# Design review: a nanobody against YihX

The target is alpha-D-glucose 1-phosphate phosphatase YihX from Chloroflexota.

Target sequence: MKKNFAFLFDFGNVLVRWDMHNIFDAHFPSPAAVDAFLKEIRFFEWNALMDGGLPFSEGVARASAQYPQYAHLFRLWDERWLETVREPIEGSVAIVRRLKRAGHPLYILSNVSHEKFPQAQQAHPFLALFDEIFMSSRLGVNKPDPRAYRLALQGMERPADEVVFIDDALPNVEAARGLGIASVHFQSPRQLEGELKQMGVL

Starting nanobody, numbered sequentially along the chain: QVQLVESGGGLVRPGGSLRLSCAASGSIFDFSRMGWYRQAPGKQRELVARIFSSGSIDYADSVKGRFTISRDNAKNAVYLQMNSLKPEDTAVYYCNAVDRTDSLVRYWGQGTQVTVSS

Co-folded model of the target and the binder:
């Protein structure tokens, strides 16, 4: 069954490793202390505001007002964001190249700020293989909100049944499936390759 | 402001050829894609062909093998070579571009008439 699918990839922890320790380890006595800091400030909830369109300058100001003792760390996140997405996942990139050579349309849907993502595009030449990149901050809505997927489908001008979505976060995968988008819950490049072969696309 | 300027439309007999051109003017933007849509009287606007900065190309089934899209990135221009034209290809043809940094921002030309008549 060789359907001409378009592929909609997550970025972080699918195409590149996303690791906050890359910038915070030097500022704490241990990795466990970094994890405790991220939990204390509810980092992922805070960062999701910028992923949804809040300017970084405003996000830093809000966090600094709530945790003035950490103001320099919020600025660090703003200033050194790229270092947290430095390492490509080479097996995933190899799969992307194979899909491109086979003529499949390639897209990204990422919870990410448009203030930061251009840095990743400069650092990772493989991103030029993608036809379009949908950033949650431009859409005004994050995964797993159904509107993120609807806006991406609208932008691609493709129906849900012509798209395969690939994401490491199960809630994101479940939301896409609820909209009729065939989806792979990414665990590893080897697992992804196996699932794509079962679909007849590799 | 980005402005798209089409040229090359006209009247042609069935089996003939036309070459449409579209150039972006104003501030230079890097587009994720450029393309051609068409609208015949009483019909919805439909995709004809689009070309992405990645090099990918999509054609409507009705034009595959007859039409060829190409892009000149240095000029921010897109071209549509239309061969073996049929009366069904009669429509206003619109140039379209999508902003590289914001996929929701789209630019449209004013359109150029293509008429294929026996």
């Amino acid at each position: 069954m060789k359907k001409n699918f378009a592929f909609l990839f997550d970025f972080g922890n699918v195409l590149v490793r996303w690791d906050m320790h890359n910038i915070f380890d030097a500022h704490f006595p241990s990795p466990a202390a970094v994890d405790a800091f991220l939990k204390e400030i509810r980092f992922f909830e805070w960062n999701a505001l910028m992923d949804g369109g809040l300017p970084f300058s405003e996000g830093v100001a809000r966090a600094s007002a709530q945790y003035p003792q950490y103001a320099h760390l919020f600025r660090l996140w703003d200033e050194r964001w790229l270092e947290t997405v430095r390492e490509p996942i080479e097996g995933s990139v190899a799969i992307v190249r194979r899909l491109k050579r086979a003529g499949h349309p390639l897209y990204i849907l990422s919870n990410v700020s448009h203030e930061k993502f251009p840095q990743a595009q400069q650092a990772h030449p493989f991103l030029a293989l993608f036809d379009e990149i949908f950033m949650s901050s431009r859409l005004g809505v994050n995964k797993p909100d159904p509107r993120a997927y609807r806006l991406a489908l609208q932008g691609m001008e493709r129906p849900a049944d012509e798209v395969v979505f690939i994401d490491d976060a199960l809630p994101n995968v479940e939301a896409a499936r609820g909209l009729g988008i065939a989806s792979v819950h990414f665990q590893s490049p080897r697992q992804l390759e196996g699932e794509l072969k079962q679909m007849g696309v590799l | 402001q980005v402005q798209l300027v089409e040229s090359g439309g006209g009247l042609v007999r069935p089996g003939g050829s036309l070459r449409l051109s579209c150039a972006a003017s104003g501030s230079i933007f890097d587009f994720s894609r450029m393309g051609w849509y068409r609208q015949a009287p009483g019909k919805q606007r439909e995709l004809v062909a689009r070309i992405f900065s990645s090099g990918s190309i999509d054609y409507a089934d009705s034009v595959k093998g007859r039409f060829t899209i190409s892009r000149d990135n240095a000029k921010n221009a897109v071209y549509l070579q239309m061969n073996s034209l049929k009366p069904e290809d009669t429509a206003v043809y619109y140039c379209n571009a999508v902003d590289r940094t914001d996929s929701l921002v789209r630019y449209w030309g004013q359109g150029t008439q293509v008429t294929v008549s026996s």

All structures and binding effects described here are computed, and none has been measured.

## S54N

S54N, in CDR2, is expected to enhance affinity. The serine hydrogen-bonds to target K100 and D131 and rests against D131. Asparagine keeps the bond to D131, gives up K100, and reaches the backbone of target A128, L129 and F130. Its longer amide side chain can both donate and accept hydrogen bonds, which probably suits this stretch of main chain where a helix gives way to a loop. The swap enters the parent sequence.

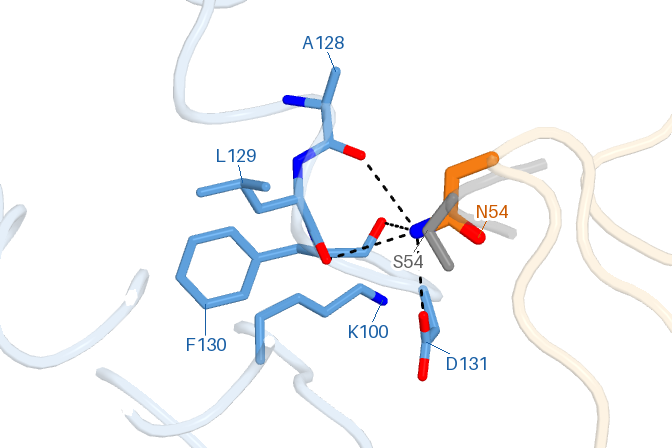
S54N, with the old side chain in gray, the new one in orange, and target K100, A128, L129, F130 and D131 in blue. In every panel, a dashed line is a polar contact in that particular model; a bond that most other predictions lack is treated as absent in the text.

## T101E

With T101E in CDR3, predicted binding is weaker. Threonine hydrogen-bonds to target R138 through its backbone, and glutamate keeps that bond while adding a salt bridge to the same arginine. The contacts alone do not explain the decline. One possibility is that a second acid beside binder D102 gains too little to repay the cost of shedding water. The parent sequence keeps T101.

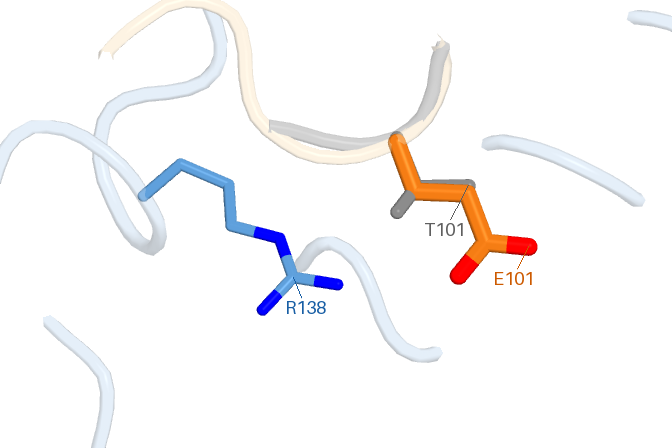
The T101E swap beside target R138.

## D58L

D58L ranks far worse than the parent sequence. This CDR2 aspartate forms a salt bridge with target R158, and with leucine in its place the nanobody cannot be positioned reliably. Binder R50 also lies close to that arginine, so the acid may both hold the target and offset repulsion between the positive charges. Leucine can do neither, and the swap is dropped.

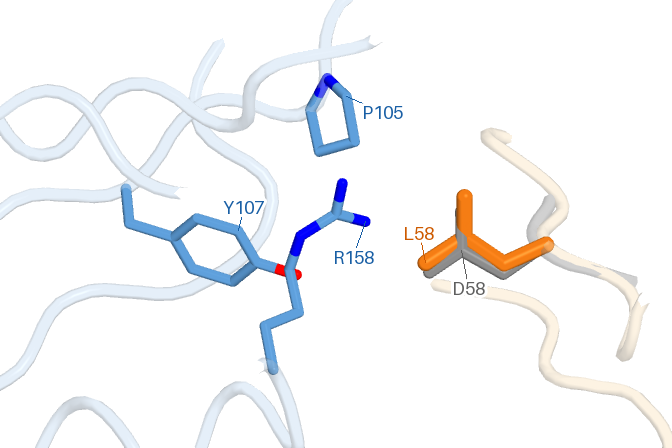
D58L with target P105, Y107 and R158.

## F52K

The F52K design is a much poorer predicted binder. In the parent sequence, this CDR2 ring lies against target D131 and E132. Lysine might seem a natural partner for those acids, but the design yields no trustworthy complex. The position may need a broad, flat surface more than a complementary charge, and F52 stays.

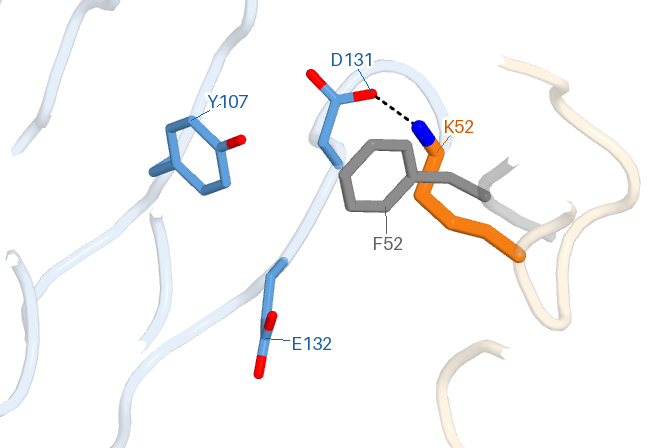
F52K with target Y107, D131 and E132.

## V98K

V98K, in CDR3, is expected to reduce affinity sharply. Valine only grazes target E132, whereas lysine presses against it and forms a salt bridge. Binder R106 also gains a hydrogen bond to the backbone of target Q154. These apparent gains do not account for the result. Lysine may be costly to bury near binder R33, which already pairs with target E132. The swap is not carried forward.

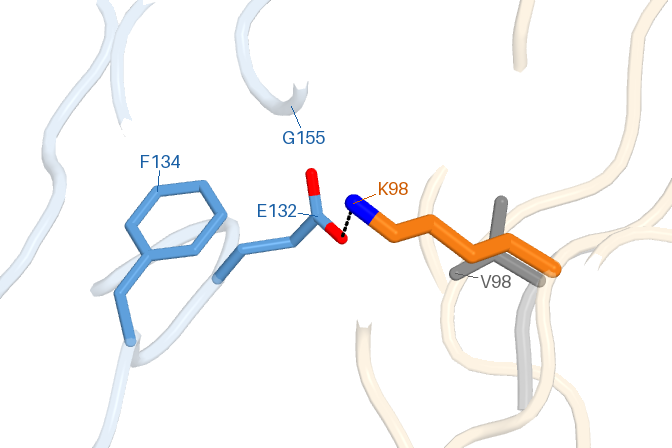
V98K alongside target E132, F134 and G155.

## D58E/R106K

D58E/R106K gives stronger predicted binding. Both swaps preserve charge. In CDR2, E58 keeps the salt bridge to target R158, although it comes near the like charge of target D131. In CDR3, K106 keeps the salt bridge to target E157 but lacks arginine's hydrogen bond to the backbone of target G155. Binder R33 also loses its packing against target E132.

The contacts show no obvious gain, so the altered side-chain lengths may simply suit the existing charge pairs better. Neither swap can be credited alone, and both join the parent sequence.

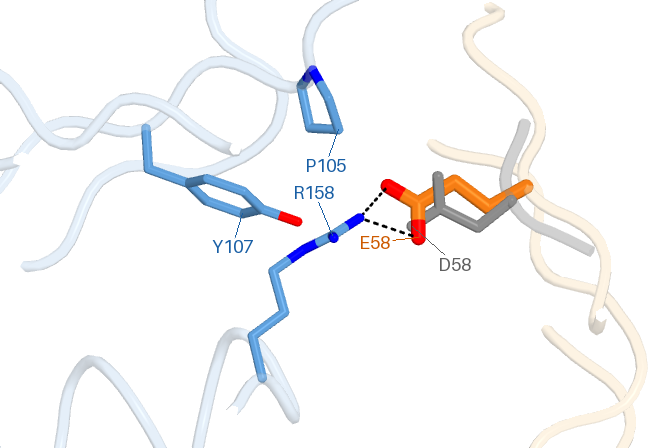
D58E with target P105, Y107 and R158.

## N54I/S103D

Predicted binding is far weaker for N54I/S103D. In the parent sequence, N54 hydrogen-bonds to target D131 and the backbone of A128 and F130, while S103 in CDR3 sits against target F134. The new design has no dependable binding geometry. Isoleucine cannot make side-chain hydrogen bonds, and aspartate would put a charge beside an aromatic ring, so either or both could be responsible. Neither is kept.

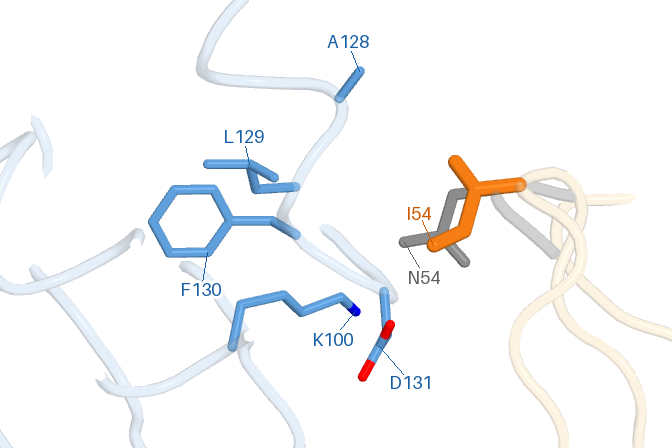
N54I laid onto the earlier design's pose, with target K100, A128, L129, F130 and D131.

## F52L

F52L ranks far worse. The phenylalanine leans on target D131 in the current parent sequence, and replacing it with leucine leaves the placement of the nanobody uncertain. Together with F52K, this suggests that neither hydrophobicity nor positive charge can stand in for the shape of a ring. The parent sequence retains F52.

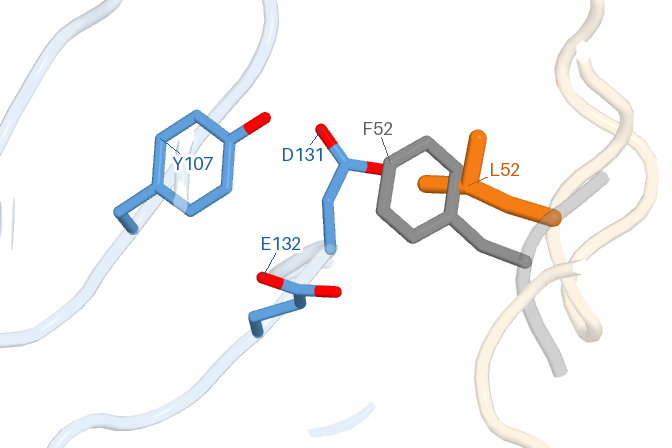
F52L beside target Y107, D131 and E132.

## R33Q/N54M

R33Q/N54M is expected to reduce affinity greatly. R33, in CDR1, forms salt bridges with target E132 and E157 and hydrogen-bonds to the backbone of target G155. Glutamine removes the charge behind those bridges, while methionine removes the amide that binder N54 uses for hydrogen bonding. No reliable complex emerges, and the effects of the two swaps cannot be separated. Both are discarded.

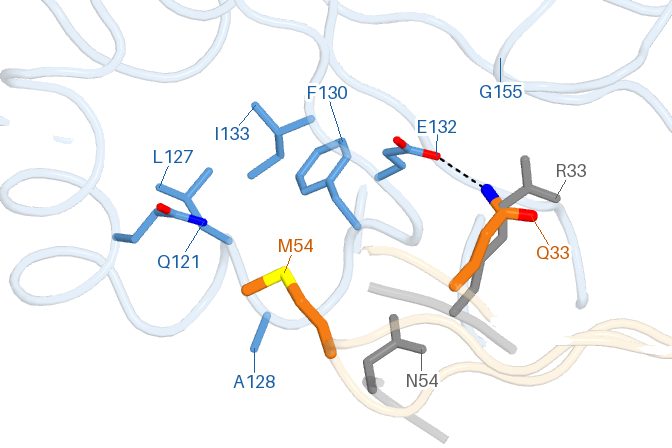
R33Q and N54M with target Q121, L127, A128, F130, E132, I133 and G155.

## R33E/D102N

The R33E/D102N design is a far poorer predicted binder. Its binding mode is unresolved, so any explanation rests on the old contacts. R33E would place an acid where arginine pairs with target E132 and E157, probably turning attraction into repulsion. D102N neutralizes a CDR3 residue that lies against target R138. The charge reversal is a plausible cause, but it is not tested alone. The parent sequence is unchanged.

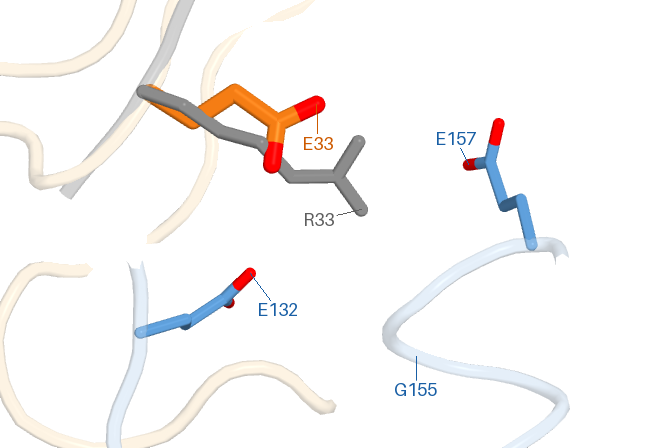
R33E overlaid on the earlier design's pose, with target E132, G155 and E157.

## S103F

S103F leaves predicted binding about the same. Serine contacts target F134, while phenylalanine spreads across target F134, L139, L151 and G155. Binder S32, T101 and L104 gain packing against target E132, R138 and Q154, respectively.

In exchange, binder T101 loses its backbone hydrogen bond to target R138, binder D102 stops packing against that arginine, and binder L104 leaves target L139. The large ring appears to gain about as much as it disturbs in the surrounding loop. It is not adopted.

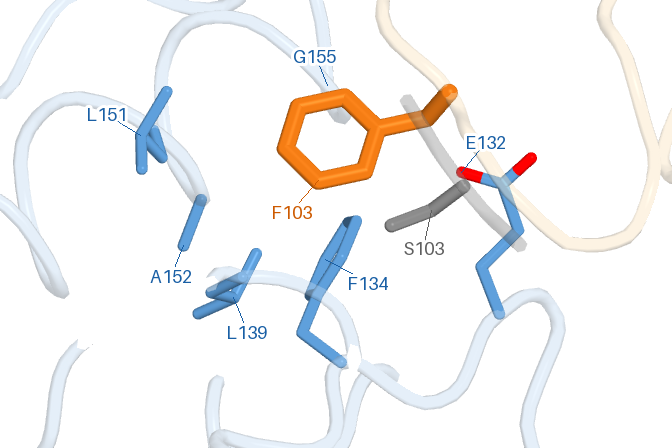
S103F among target E132, F134, L139, L151, A152 and G155.

## L104G

L104G, in CDR3, ranks worse. Leucine makes a hydrophobic contact with target L139, whereas glycine has no consistent contact with the target. Losing that nonpolar surface probably explains the decline, and a more flexible loop may add to it. L104 remains in the parent sequence.

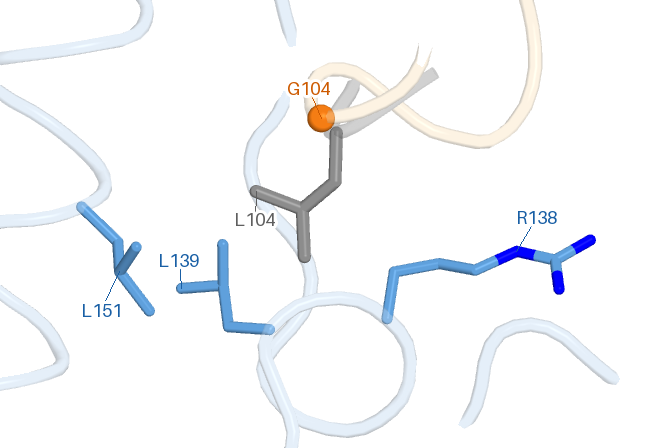
L104G with target R138, L139 and L151.

## S56N/S103G

With S56N/S103G, predicted binding is much weaker. In CDR2, S56 hydrogen-bonds to target K100 and D131, but asparagine holds only D131. In CDR3, glycine trades serine's packing against target F134 for a faint brush with F134 and G155.

Elsewhere, binder R50 loses its salt bridge to target E157, binder K106 gains a hydrogen bond to the backbone of target Q154, and binder E58 is no longer close to target D131. The losses seem to outweigh the gains, though neither swap can be singled out. Both are left behind.

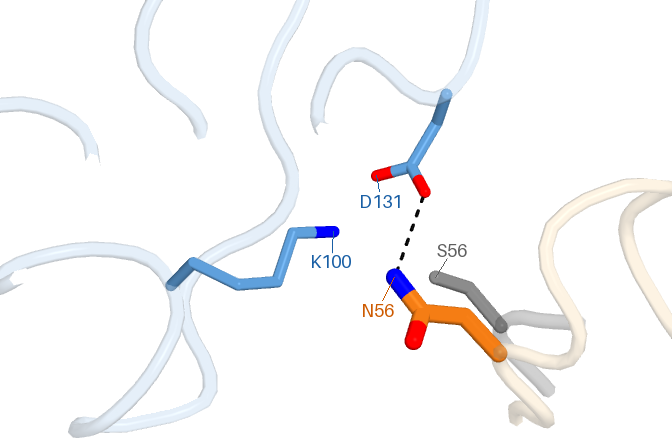
S56N beside target K100 and D131.

## F52H

F52H is expected to reduce affinity. Phenylalanine rests against target D131, while histidine contacts both D131 and E132 and adds a hydrogen bond to the D131 backbone. Binder R33 also regains packing against target E132. The added contacts do not explain the outcome, but a smaller, more polar ring may be less favorable to bury.

Histidine does preserve a defined complex, and its penalty is milder than that of lysine or leucine. That fits a preference for a flat ring here, with phenylalanine ahead of every replacement tried. F52 is retained.

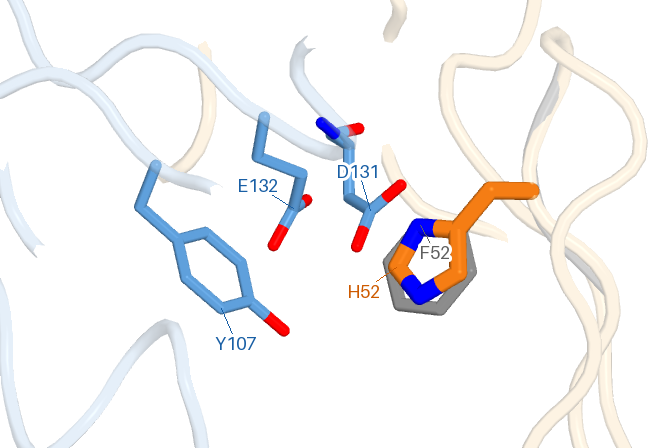
F52H alongside target Y107, D131 and E132.

## S103L

S103L makes a far better predicted binder. Leucine keeps serine's contact with target F134 and extends to target E132, against which binder S32 and R33 now pack as well. Binder L104 shifts from target L139 toward Q154. Packing is lost between binder Y37 and target E157, and between binder D102 and target R138.

Unlike phenylalanine, leucine leaves the backbone hydrogen bond from binder T101 to target R138 intact. A medium-sized hydrophobic side chain may therefore fill the space beside target F134 better than serine without the disruption caused by a large ring. The swap is kept.

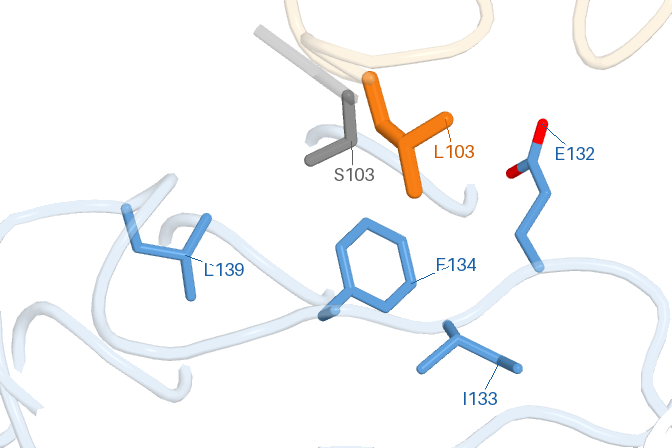
S103L with target E132, I133, F134 and L139.

## S54N/D58E/S103L/R106K

The best design overall carries S54N/D58E/S103L/R106K. It ranks far better than the starting nanobody, and its interface is predicted with confidence.

Final sequence: QVQLVESGGGLVRPGGSLRLSCAASGSIFDFSRMGWYRQAPGKQRELVARIFSNGSIEYADSVKGRFTISRDNAKNAVYLQMNSLKPEDTAVYYCNAVDRTDLLVKYWGQGTQVTVSS

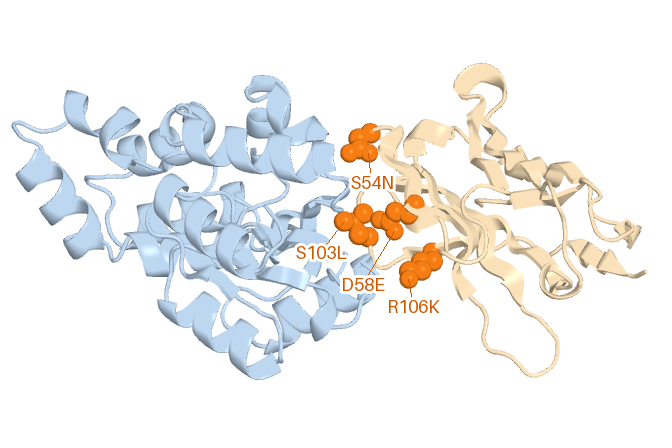
The whole final complex, with the target in pale blue, the binder in pale orange, and the side chains changed by S54N/D58E/S103L/R106K as orange spheres.

## What the predictions favor

The predictions favor a binder that matches the target's charges at specific positions. Binder R33, R50 and K106 all pair with target E157, and R33 also reaches target E132. Hydrogen bonds from binder Y37 to target E157 and from binder S32 to target E132 support this cluster. Opposite target R158, binder position 58 favors an acid, with glutamate in the best design.

In CDR2, the favored residues are phenylalanine at 52, lying over target D131 and E132, and asparagine at 54, bonding to target D131 and the backbone of A128 and F130. A small hydroxyl side chain at binder position 56 links target K100 and D131. In CDR3, the predictions favor leucine at 103 beside target F134, and leucine at 104, which ends up against target L151 and Q154. The backbone of binder T101 holds target R138.

The swaps to avoid are those that replace binder F52, make position 58 nonpolar, strip the side chain from 104, or add charge as V98K and T101E do. Removing the positive charge at 33, making 54 hydrophobic, lengthening 56, neutralizing 102, and putting aspartate or glycine at 103 are also suspect, though each appears only in a paired swap. Extra contacts alone are a poor guide on this surface, since even a new salt bridge can accompany weaker predicted binding.